# A nanobody against an LppX_LprAFG lipoprotein

An aspartate on a β-strand of the target, paired with two binder arginines at once, was the most distinctive residue of this site. The target was an LppX_LprAFG lipoprotein from Pseudonocardiaceae, and the binder was a nanobody, with each chain numbered sequentially as shown. All structures and binding outcomes here were computed, and none came from an assay.

Target sequence: MLRRIAGVLLAAAALATGCGPSPDTSGLPDGTQLVSAAGASLDQVRTVRFDFDVSGTIPGLDVRAVSGQASRDGSASGKADVQDTVNRFETTFAINGPTLYLTDQHGNRTERPVPAGYNPAVVLDPSRGLPRLLTEATGLKTETKEDVQGVQAYRVTGELAGNVVSSVVPQIHSDVDVKFWVTQSEPRELVRVWMQVPPQQPNEGAVMLQLALSDMSASG

Starting binder: EVQLVESGGGLVQAGGSLRLSCAASGRTFDTRVMGWFRQAPGKERTFVARIRLLDDRTYYADSVKGRFTISRDNAKNTVYLQMNSLKPEDTAIYYCAAAGFTSPDNEYHYWGQGTQVTVSS

This is the structural model for those sequences.
């Protein structure tokens, strides 16, 4: 009986001492201001390199990874690691307007319309690309500083409504948690985006999407 | 699980060169990036270089750009760090790292044991 009373008193004492204020973030810039400044910088970008990764499976999004360059003129090129229900293969791609050009590892070329499911050529587009995510994200809070691939950044957490996400990645229909990494140096630049997508079926895990940006240029 | 084994460290005079190797084994097909970090005595571990396995695109810390080159051998799951024009401030334990991007909070999930590089003046 005395040990049970002591256990309750220790729990109460731990709550009193453990219920201090949240970690001090007073030295961190406002998350809304960081993301707004990164959006303004992104509006000036004409070309960008990107690395996209998916950890898990989203129906209709048949890539595991994509790396390349995109331009505001609607072109993109690079490599993709593709996984559909039957095959996994790497391919070289180029997008020019509505046309997707594919080259396999043997040099065979094909053309087809750009699929509705994902189009890296619109990554800079204000309505279908990253600018839409920066504009529409809510609950923005700067979590910490960190080094991202040699770049000193602030990590900003937030939320995106499902309809906003679907306008950029049509295969995603749920609200998502998002993180943005914005440079500590000025001008503020977006260097990484991360999303956690809730499972689409009860027996699946969450899916993680990651986009890293580099070599941003205002000239084309 | 991915295992990473570094080699090639040692003692070298300032202005000299070393080549580090990192062999990866285990379940490497989910690995997206491999890289090098370093930790000087009493300092935090810092980024040096990384290579994107999909397209071999490389990225460097400013302090090593033009002096260090990361590369890989596609056939062996091995990455290299060629270090030229070495300076005493390059003295550190060099760690190989690998990532599959499964978490925002820990970009690199697998780490080697490290190899010592000492640059004397």
């Amino acid at each position: 009986m005395l040990r049970r009373i002591a256990g309750v008193l220790l729990a109460a004492a731990a709550l009193a001492t453990g219920c201090g204020p949240s970690p001090d973030t007073s030295g961190l810039p406002d998350g809304t201001q960081l993301v707004s400044a990164a959006g303004a910088s992104l509006d000036q970008v004409r070309t960008v390199r990107f690395d996209f990764d998916v950890s898990g499976t989203i129906p209709g999004l048949d890539v595991r990874a994509v790396s390349g360059q995109a331009s505001r003129d609607g072109s993109a090129s690079g490599k993709a690691d593709v996984q559909d229900t039957v095959n996994r293969f790497e391919t070289t791609f180029a997008i020019n307007g509505p046309t997707l050009y594919l080259t396999d590892q043997h040099g065979n070329r094909t053309e087809r319309p750009v699929p509705a499911g994902y189009n890296p050529a619109v990554v800079l587009d204000p309505s279908r690309g990253l600018p839409r995510l920066l504009t529409e994200a809510t609950g923005l809070k700067t979590e910490t500083k960190e080094d991202v691939q040699g770049v000193q950044a602030y990590r900003v957490t937030g939320e995106l409504a499902g309809n906003v996400v679907s306008s950029v990645v049509p295969q995603i229909h749920s609200d998502v948690d998002v993180k943005f990494w914005v440079t500590q140096s000025e001008p503020r630049e977006l260097v990484r985006v991360w999303m956690q997508v809730p499972p689409q079926q009860p027996n699946e895990g969450a899916v993680m999407l990651q986009l890293a940006l580099s070599d941003m240029s205002a000239s084309g | 699980e991915v295992q990473l084994v570094e080699s090639g460290g040692g003692l070298v005079q300032a202005g000299g060169s070393l080549r580090l190797s990192c062999a990866a084994s285990g379940r490497t097909f989910d690995t997206r990036v491999m890289g090098w970090f370093r930790q000087a005595p009493g300092k935090e571990r810092t980024f040096v270089a990384r290579i994107r396995l999909l397209d071999d695109r490389t990225y460097y810390a400013d302090s090593v750009k033009g002096r260090f080159t990361i590369s890989r051998d596609n056939a062996k799951n091995t990455v290299y760090l060629q270090m030229n024009s070495l300076k005493p401030e390059d003295t550190a334990i060099y760690y190989c790292a690998a990532a599959g991007f499964t978490s925002p909070d820990n970009e690199y999930h697998y780490w080697g044991q490290g190899t010592q590089v000492t640059v004397s003046s």

The aspartate was target D53, and its partners were binder R32 in CDR1 and R52 in CDR2. Nearby, binder L54 in CDR2 lay on a patch formed by target A65, V66, S67, K79, A80 and E90, while CDR3 reached toward target W181 and W194. A script chose each set of replacements and applied it to the best design so far.

(1) L54->H/D105->Y/E107->N changed that leucine and two CDR3 acids. Binder D105 had formed a salt bridge with target R155, and E107 had engaged target Q149 and R192. With these replacements applied, predicted binding was greatly reduced. No reliable pose emerged, so lost charge pairing and poorer packing both remained possible causes.

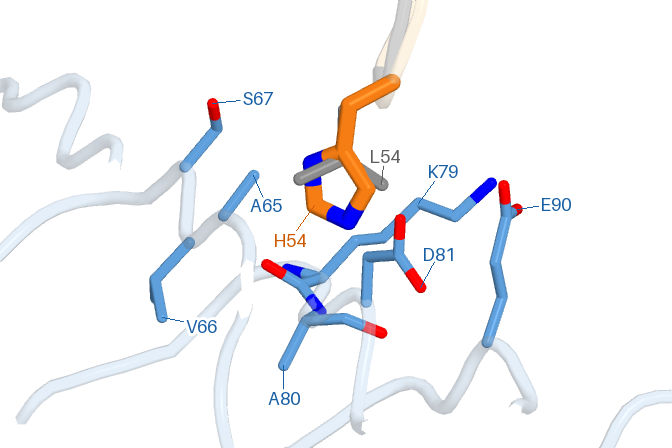
L54->H is laid onto the earlier pose near target A65, V66, S67 and K79, with the old side chain gray, the new one orange and target residues blue. These views use one predicted model apiece and draw its polar contacts as dashes; the discussion ignores those that don't recur across predictions.

(2) Y59->H/S103->N/P104->M altered CDR2 and CDR3. Binder Y59 had hydrogen-bonded to target D51, and S103 had grazed target R192. Binder P104 had rested against target K179, W181 and W194, its backbone bonded to target R192. As for this design, it ended up binding worse in the prediction. H59 made no lasting contact, N103 only brushed the target, and M104 lay against target W194 and M208. Binder R57 gained a salt bridge to target D51, while E107 lost its bridge to target R192. The methionine may have fitted the tryptophan surface less well than the compact proline ring.

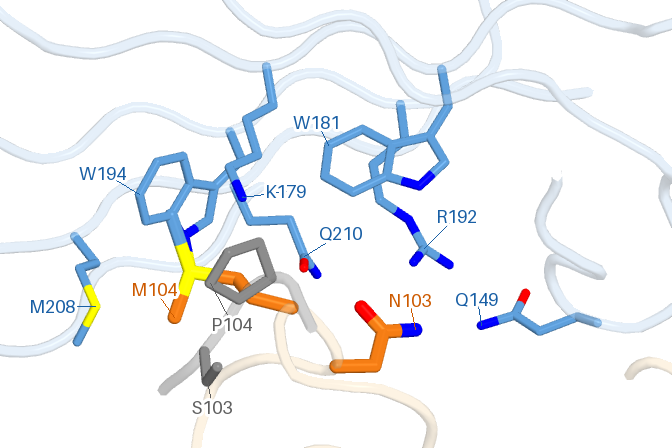
P104->M/S103->N is shown with target K179, W181, R192, W194 and M208.

(3) R32->D/R57->W/E107->Y touched all three loops. Besides pairing with target D53, binder R32 had hydrogen-bonded to the backbone of target V54 and R64. Binder R57 had lain against target R49, and E107 against target Q149 and R192. With the best design so far as the baseline, the replacements sharply lowered computed affinity. The binder could not be placed with confidence, though an aspartate facing target D53 would plausibly have been repelled.

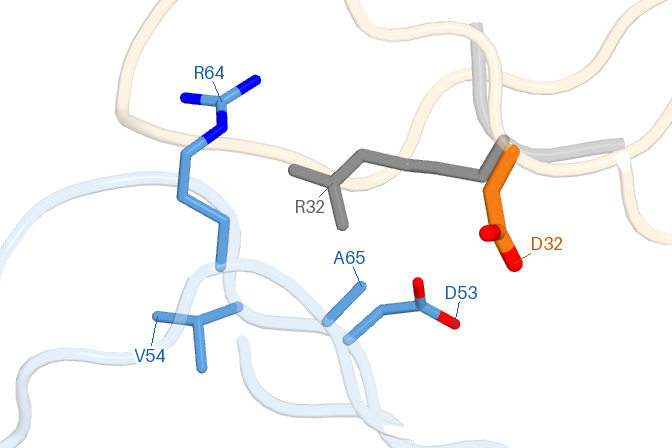
R32->D is overlaid on the earlier pose beside target D53, V54, R64 and A65.

(4) The binder was altered by L54->I/F101->T/D105->M. L54 had covered the patch around target V66, F101 in CDR3 had leaned on target D53 and Q210, and D105 had paired with target R155. Its modelled grip was thereby much loosened, and no dependable pose was found. Isoleucine kept the hydrophobic character, so its different branching, the missing aromatic ring or the lost charge could each have been responsible.

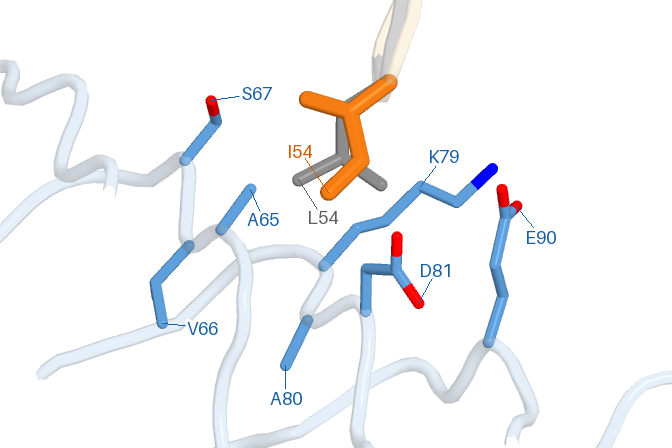
L54->I is set on the earlier pose among target A65, V66, S67, K79 and A80.

(5) R50->A/R52->K/P104->S replaced two CDR2 arginines and the proline on the target tryptophans. Binder R50 had hydrogen-bonded to target Q149. Binder R52 had bridged target D51 and D53 while bonding to target S67 and the backbone of F52 and V66. With these changes, binding was predicted to be far weaker. The pose was uncertain, but lysine probably could not reproduce the hydrogen bonds of a broad guanidinium group.

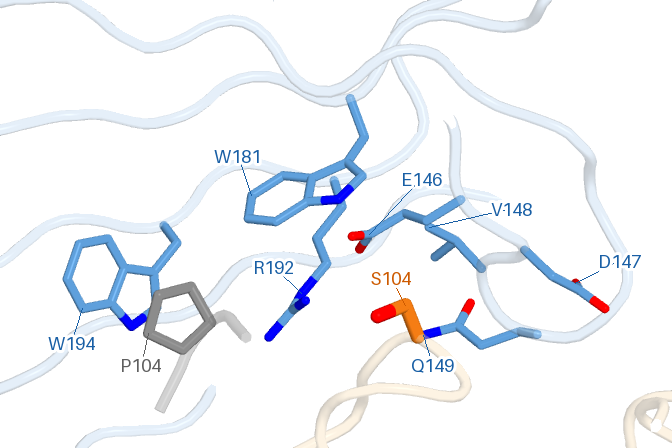
P104->S is laid onto the earlier pose near target Q149, W181, R192 and W194.

(6) D30->Y/R32->K/R52->K exchanged both arginines at target D53 for lysines and replaced binder D30, the CDR1 partner of target R64. As for this combination, the binder ended up with far worse predicted binding and no trustworthy pose. Positive charge alone may have been insufficient, although the loss of binder D30 clouded that inference.

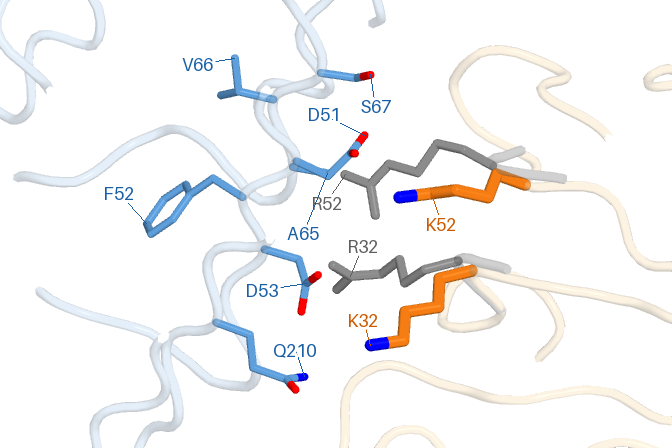
R52->K/R32->K is shown with target D51, F52, D53, V66 and S67.

(7) L54->F/T102->L/P104->D changed the leucine over target V66, a CDR3 threonine that had skimmed target M208, and the proline against target W181 and W194. Relative to the best design so far, it lowered expected affinity steeply. No convincing complex was obtained. A phenyl ring might have crowded the leucine's patch, and a carboxylate would likely have suited the tryptophans poorly.

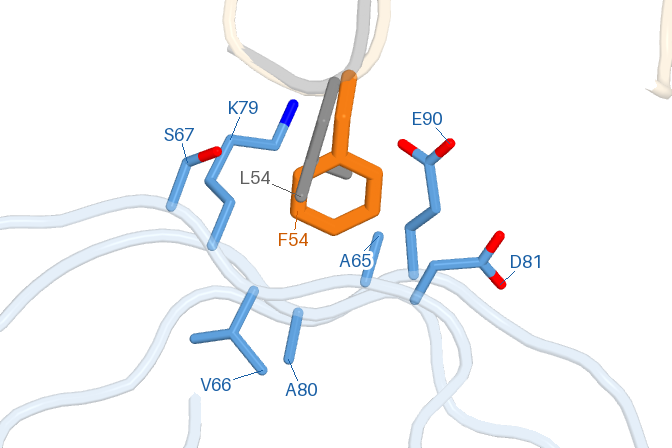
L54->F is overlaid on the earlier pose with target A65, V66, K79, A80 and E90.

(8) The binder was altered by D30->G/L54->S/D105->E, at residues that had met target R64, the patch around V66, and R155, respectively. Its computed hold was greatly weakened, leaving its placement unresolved. Serine presumably covered too little of the patch, and glycine could not form a salt bridge.

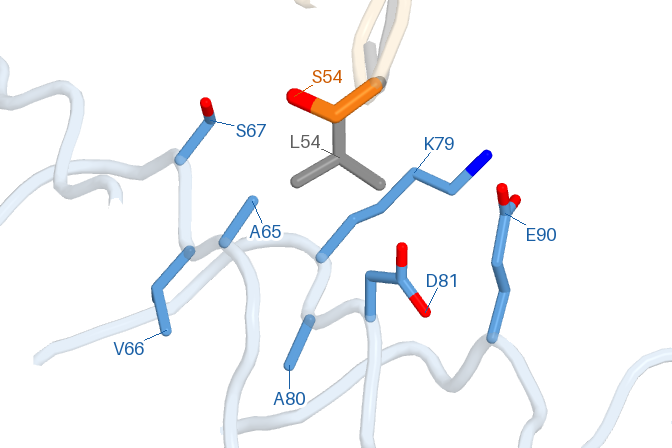
L54->S is set on the earlier pose beside target V66, S67, K79 and E90.

(9) L54->E/D55->N/R57->Y fell entirely within CDR2. Next to the leucine's patch, binder D55 had paired with target R49 and touched target S67, close to the like charge of target D51. Binder R57 had also lain against target R49. With these replacements applied, modelled binding was severely reduced. There was no firm pose to interpret, but a glutamate near target E90 could have been unfavorable.

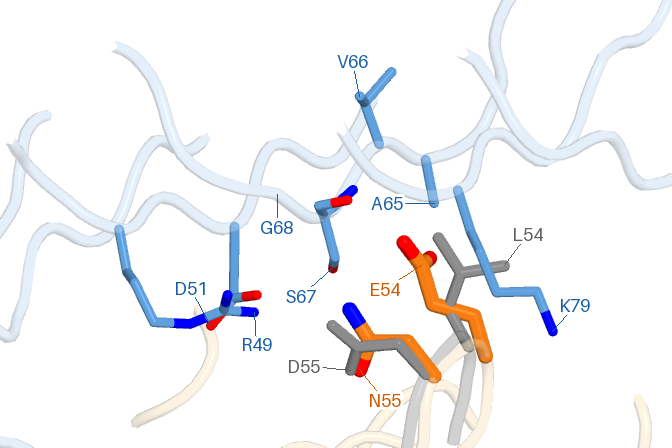
L54->E/D55->N is laid onto the earlier pose near target R49, D51, S67 and K79.

(10) D30->N/F101->W/S103->T made conservative changes to the partner of target R64, the ring on target D53 and Q210, and the serine near target R192. As for this design, it ended up binding far worse in the model. N30 hydrogen-bonded to target R64, W101 lay on target D53, S55 and M208, and T103 also met target M208. The backbone of binder F29 gained a bond to target R88, while E107 lost its hydrogen bond to target Q149 and its packing against R192. The lost salt bridge may have mattered, but the contacts did not explain so large a decline.

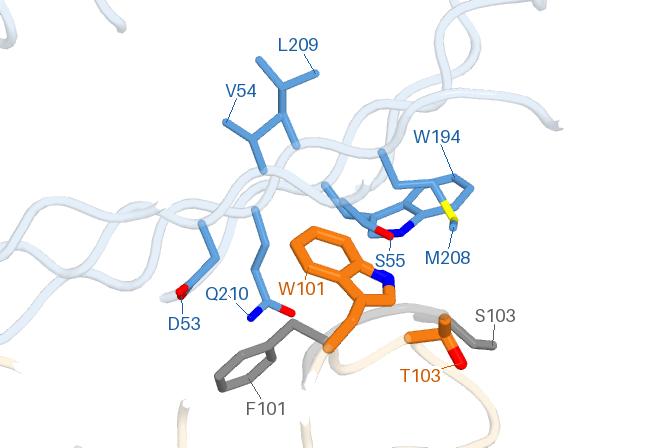
F101->W/S103->T is shown with target D53, S55, M208 and Q210.

(11) G100->V/T102->V/N106->D changed CDR3 residues whose only contact had been a light one between T102 and target M208. With the best design so far as the baseline, it raised predicted affinity, and all three replacements were carried forward. V102 brushed target S55 and M208, while V100 and D106 made no stable contact. Binder F29 gained a backbone bond to target R88, and E107 ceased to pack against target R192. These contacts offered no clear explanation, though the loop may have been better shaped for binding.

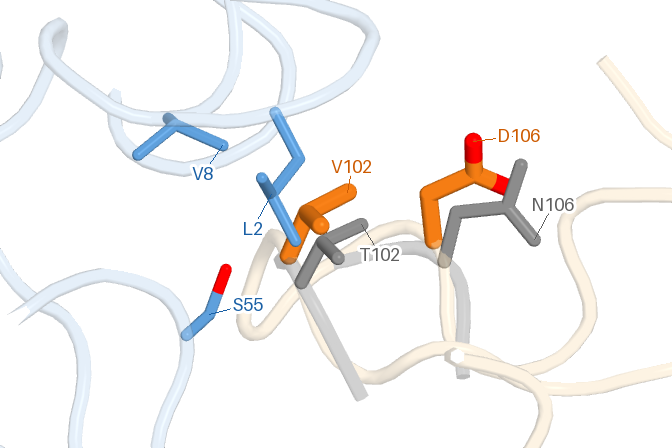
T102->V/N106->D is shown with target L2, V8 and S55.

(12) That binder was altered by F29->L/D55->S/A99->K. F29 in CDR1 had bonded through its backbone to target R88, D55 had sat by target R49, D51 and S67, and A99 in CDR3 had had no regular partner. Its predicted grip was thereby tightened, and these replacements were kept too. The pose shifted, L29 retained the backbone bond, binder S55 grazed target S67, and K99 grazed target Q149. Binder R57 gained a hydrogen bond to target S214. Removing an acid near target D51 might have helped, but design 9 had also done so, with different accompanying changes, and no single replacement could be credited.

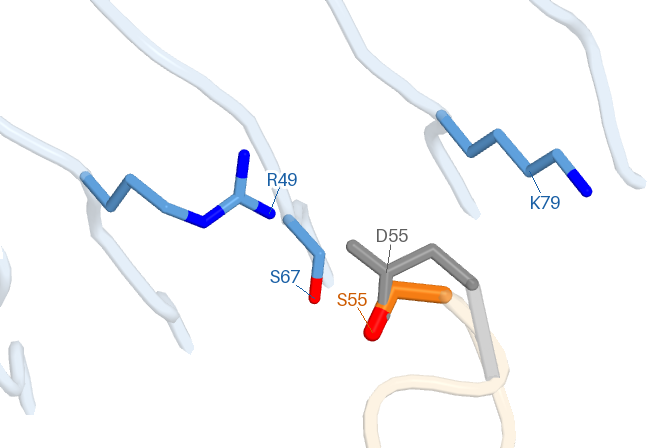
D55->S is shown with target R49, S67 and K79.

(13) D30->S/R32->P/R50->P removed three charges. Binder D30 by then paired with target R64 and R88, R32 with target D53, and R50 bonded to target Q149. With these replacements applied, binding was predicted to be reduced. S30 hydrogen-bonded to target R88, P32 scarcely reached target D53, and P50 had no persistent contact. A new salt bridge from binder K76 to target E90 apparently did not make up for the losses.

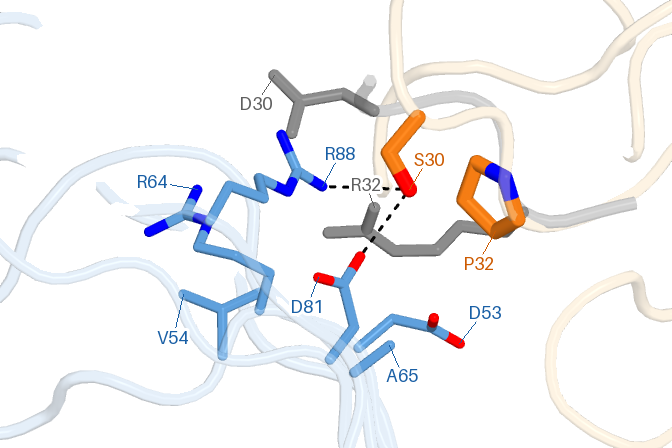
R32->P/D30->S is shown with target D53, V54, R64 and R88.

(14) L54->G/S55->G/D56->F remade the CDR2 turn, where L54 had covered its patch, binder S55 had brushed target S67, and D56 had made no consistent contact. As for this design, its computed binding ended up far worse. All three new residues touched the target only lightly. Binder R32 lost its salt bridge to target D53, and D30 its bridge to target R88, although Y59 bonded to target D51 and V102 engaged target D53 and S55. The original turn may have helped to seat CDR1 as well.

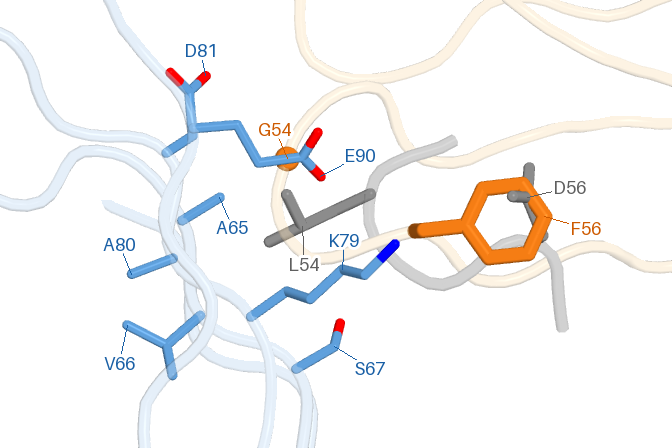
L54->G/D56->F is shown with target S67, K79, D81 and E90.

(15) L54->K/S55->T/P104->N changed the leucine over target V66, the serine beside target S67 and the proline on the target tryptophans. Against the best design so far, it greatly lowered predicted affinity. The pose moved, and none of the new residues held a contact. Binder L29 and D30 lost their bonds to target R88, and R32 its packing against target D53. Making both nonpolar anchors polar probably unseated the binder.

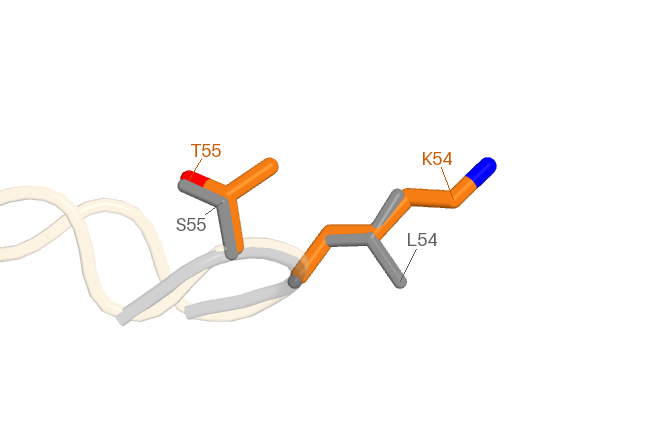
L54->K/S55->T is shown with the old binder laid onto the new pose and no target residue near enough to draw.

Design 12 was the best overall. It carried F29->L/D55->S/A99->K/G100->V/T102->V/N106->D, had a confidently modelled interface, and was predicted to bind far better than the starting binder.

Final binder: EVQLVESGGGLVQAGGSLRLSCAASGRTLDTRVMGWFRQAPGKERTFVARIRLLSDRTYYADSVKGRFTISRDNAKNTVYLQMNSLKPEDTAIYYCAAKVFVSPDDEYHYWGQGTQVTVSS

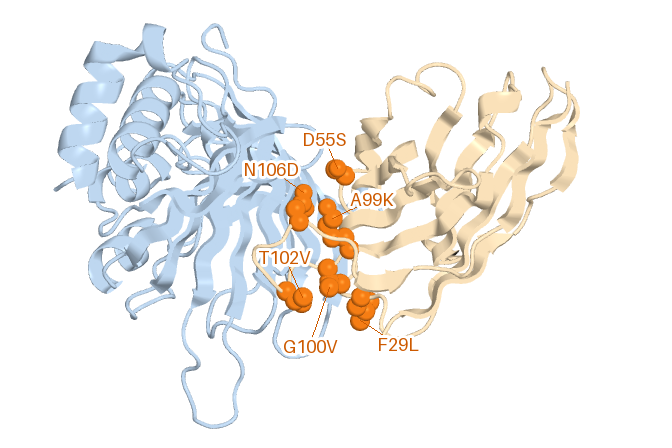
The whole final complex is shown with the target pale blue, the binder pale orange and the side chains that differ from the start as orange spheres.

The predictions favored a charged center flanked by two compact nonpolar anchors. At the center, binder R32 and R52 paired with target D53, R52 also paired with target D51, and both bonded to the target backbone. The anchors were binder L54 on the patch around target V66 and binder P104 on target W181 and W194. Around them, the best design kept acids at binder positions 30 and 105 for target R64, R88 and R155, a phenyl ring at 101 for target D53 and Q210, and arginines at 50 and 57 for target Q149, S214 and D215.

Every design that replaced a central arginine or an anchor was predicted to bind worse, even with lysine for arginine or isoleucine for leucine, although none of those changes was tested alone. The predictions therefore favored leaving that core intact and changing its margins, with a small neutral residue at binder position 55, leucine at 29, and adjustments to CDR3 residues that had little contact with the target.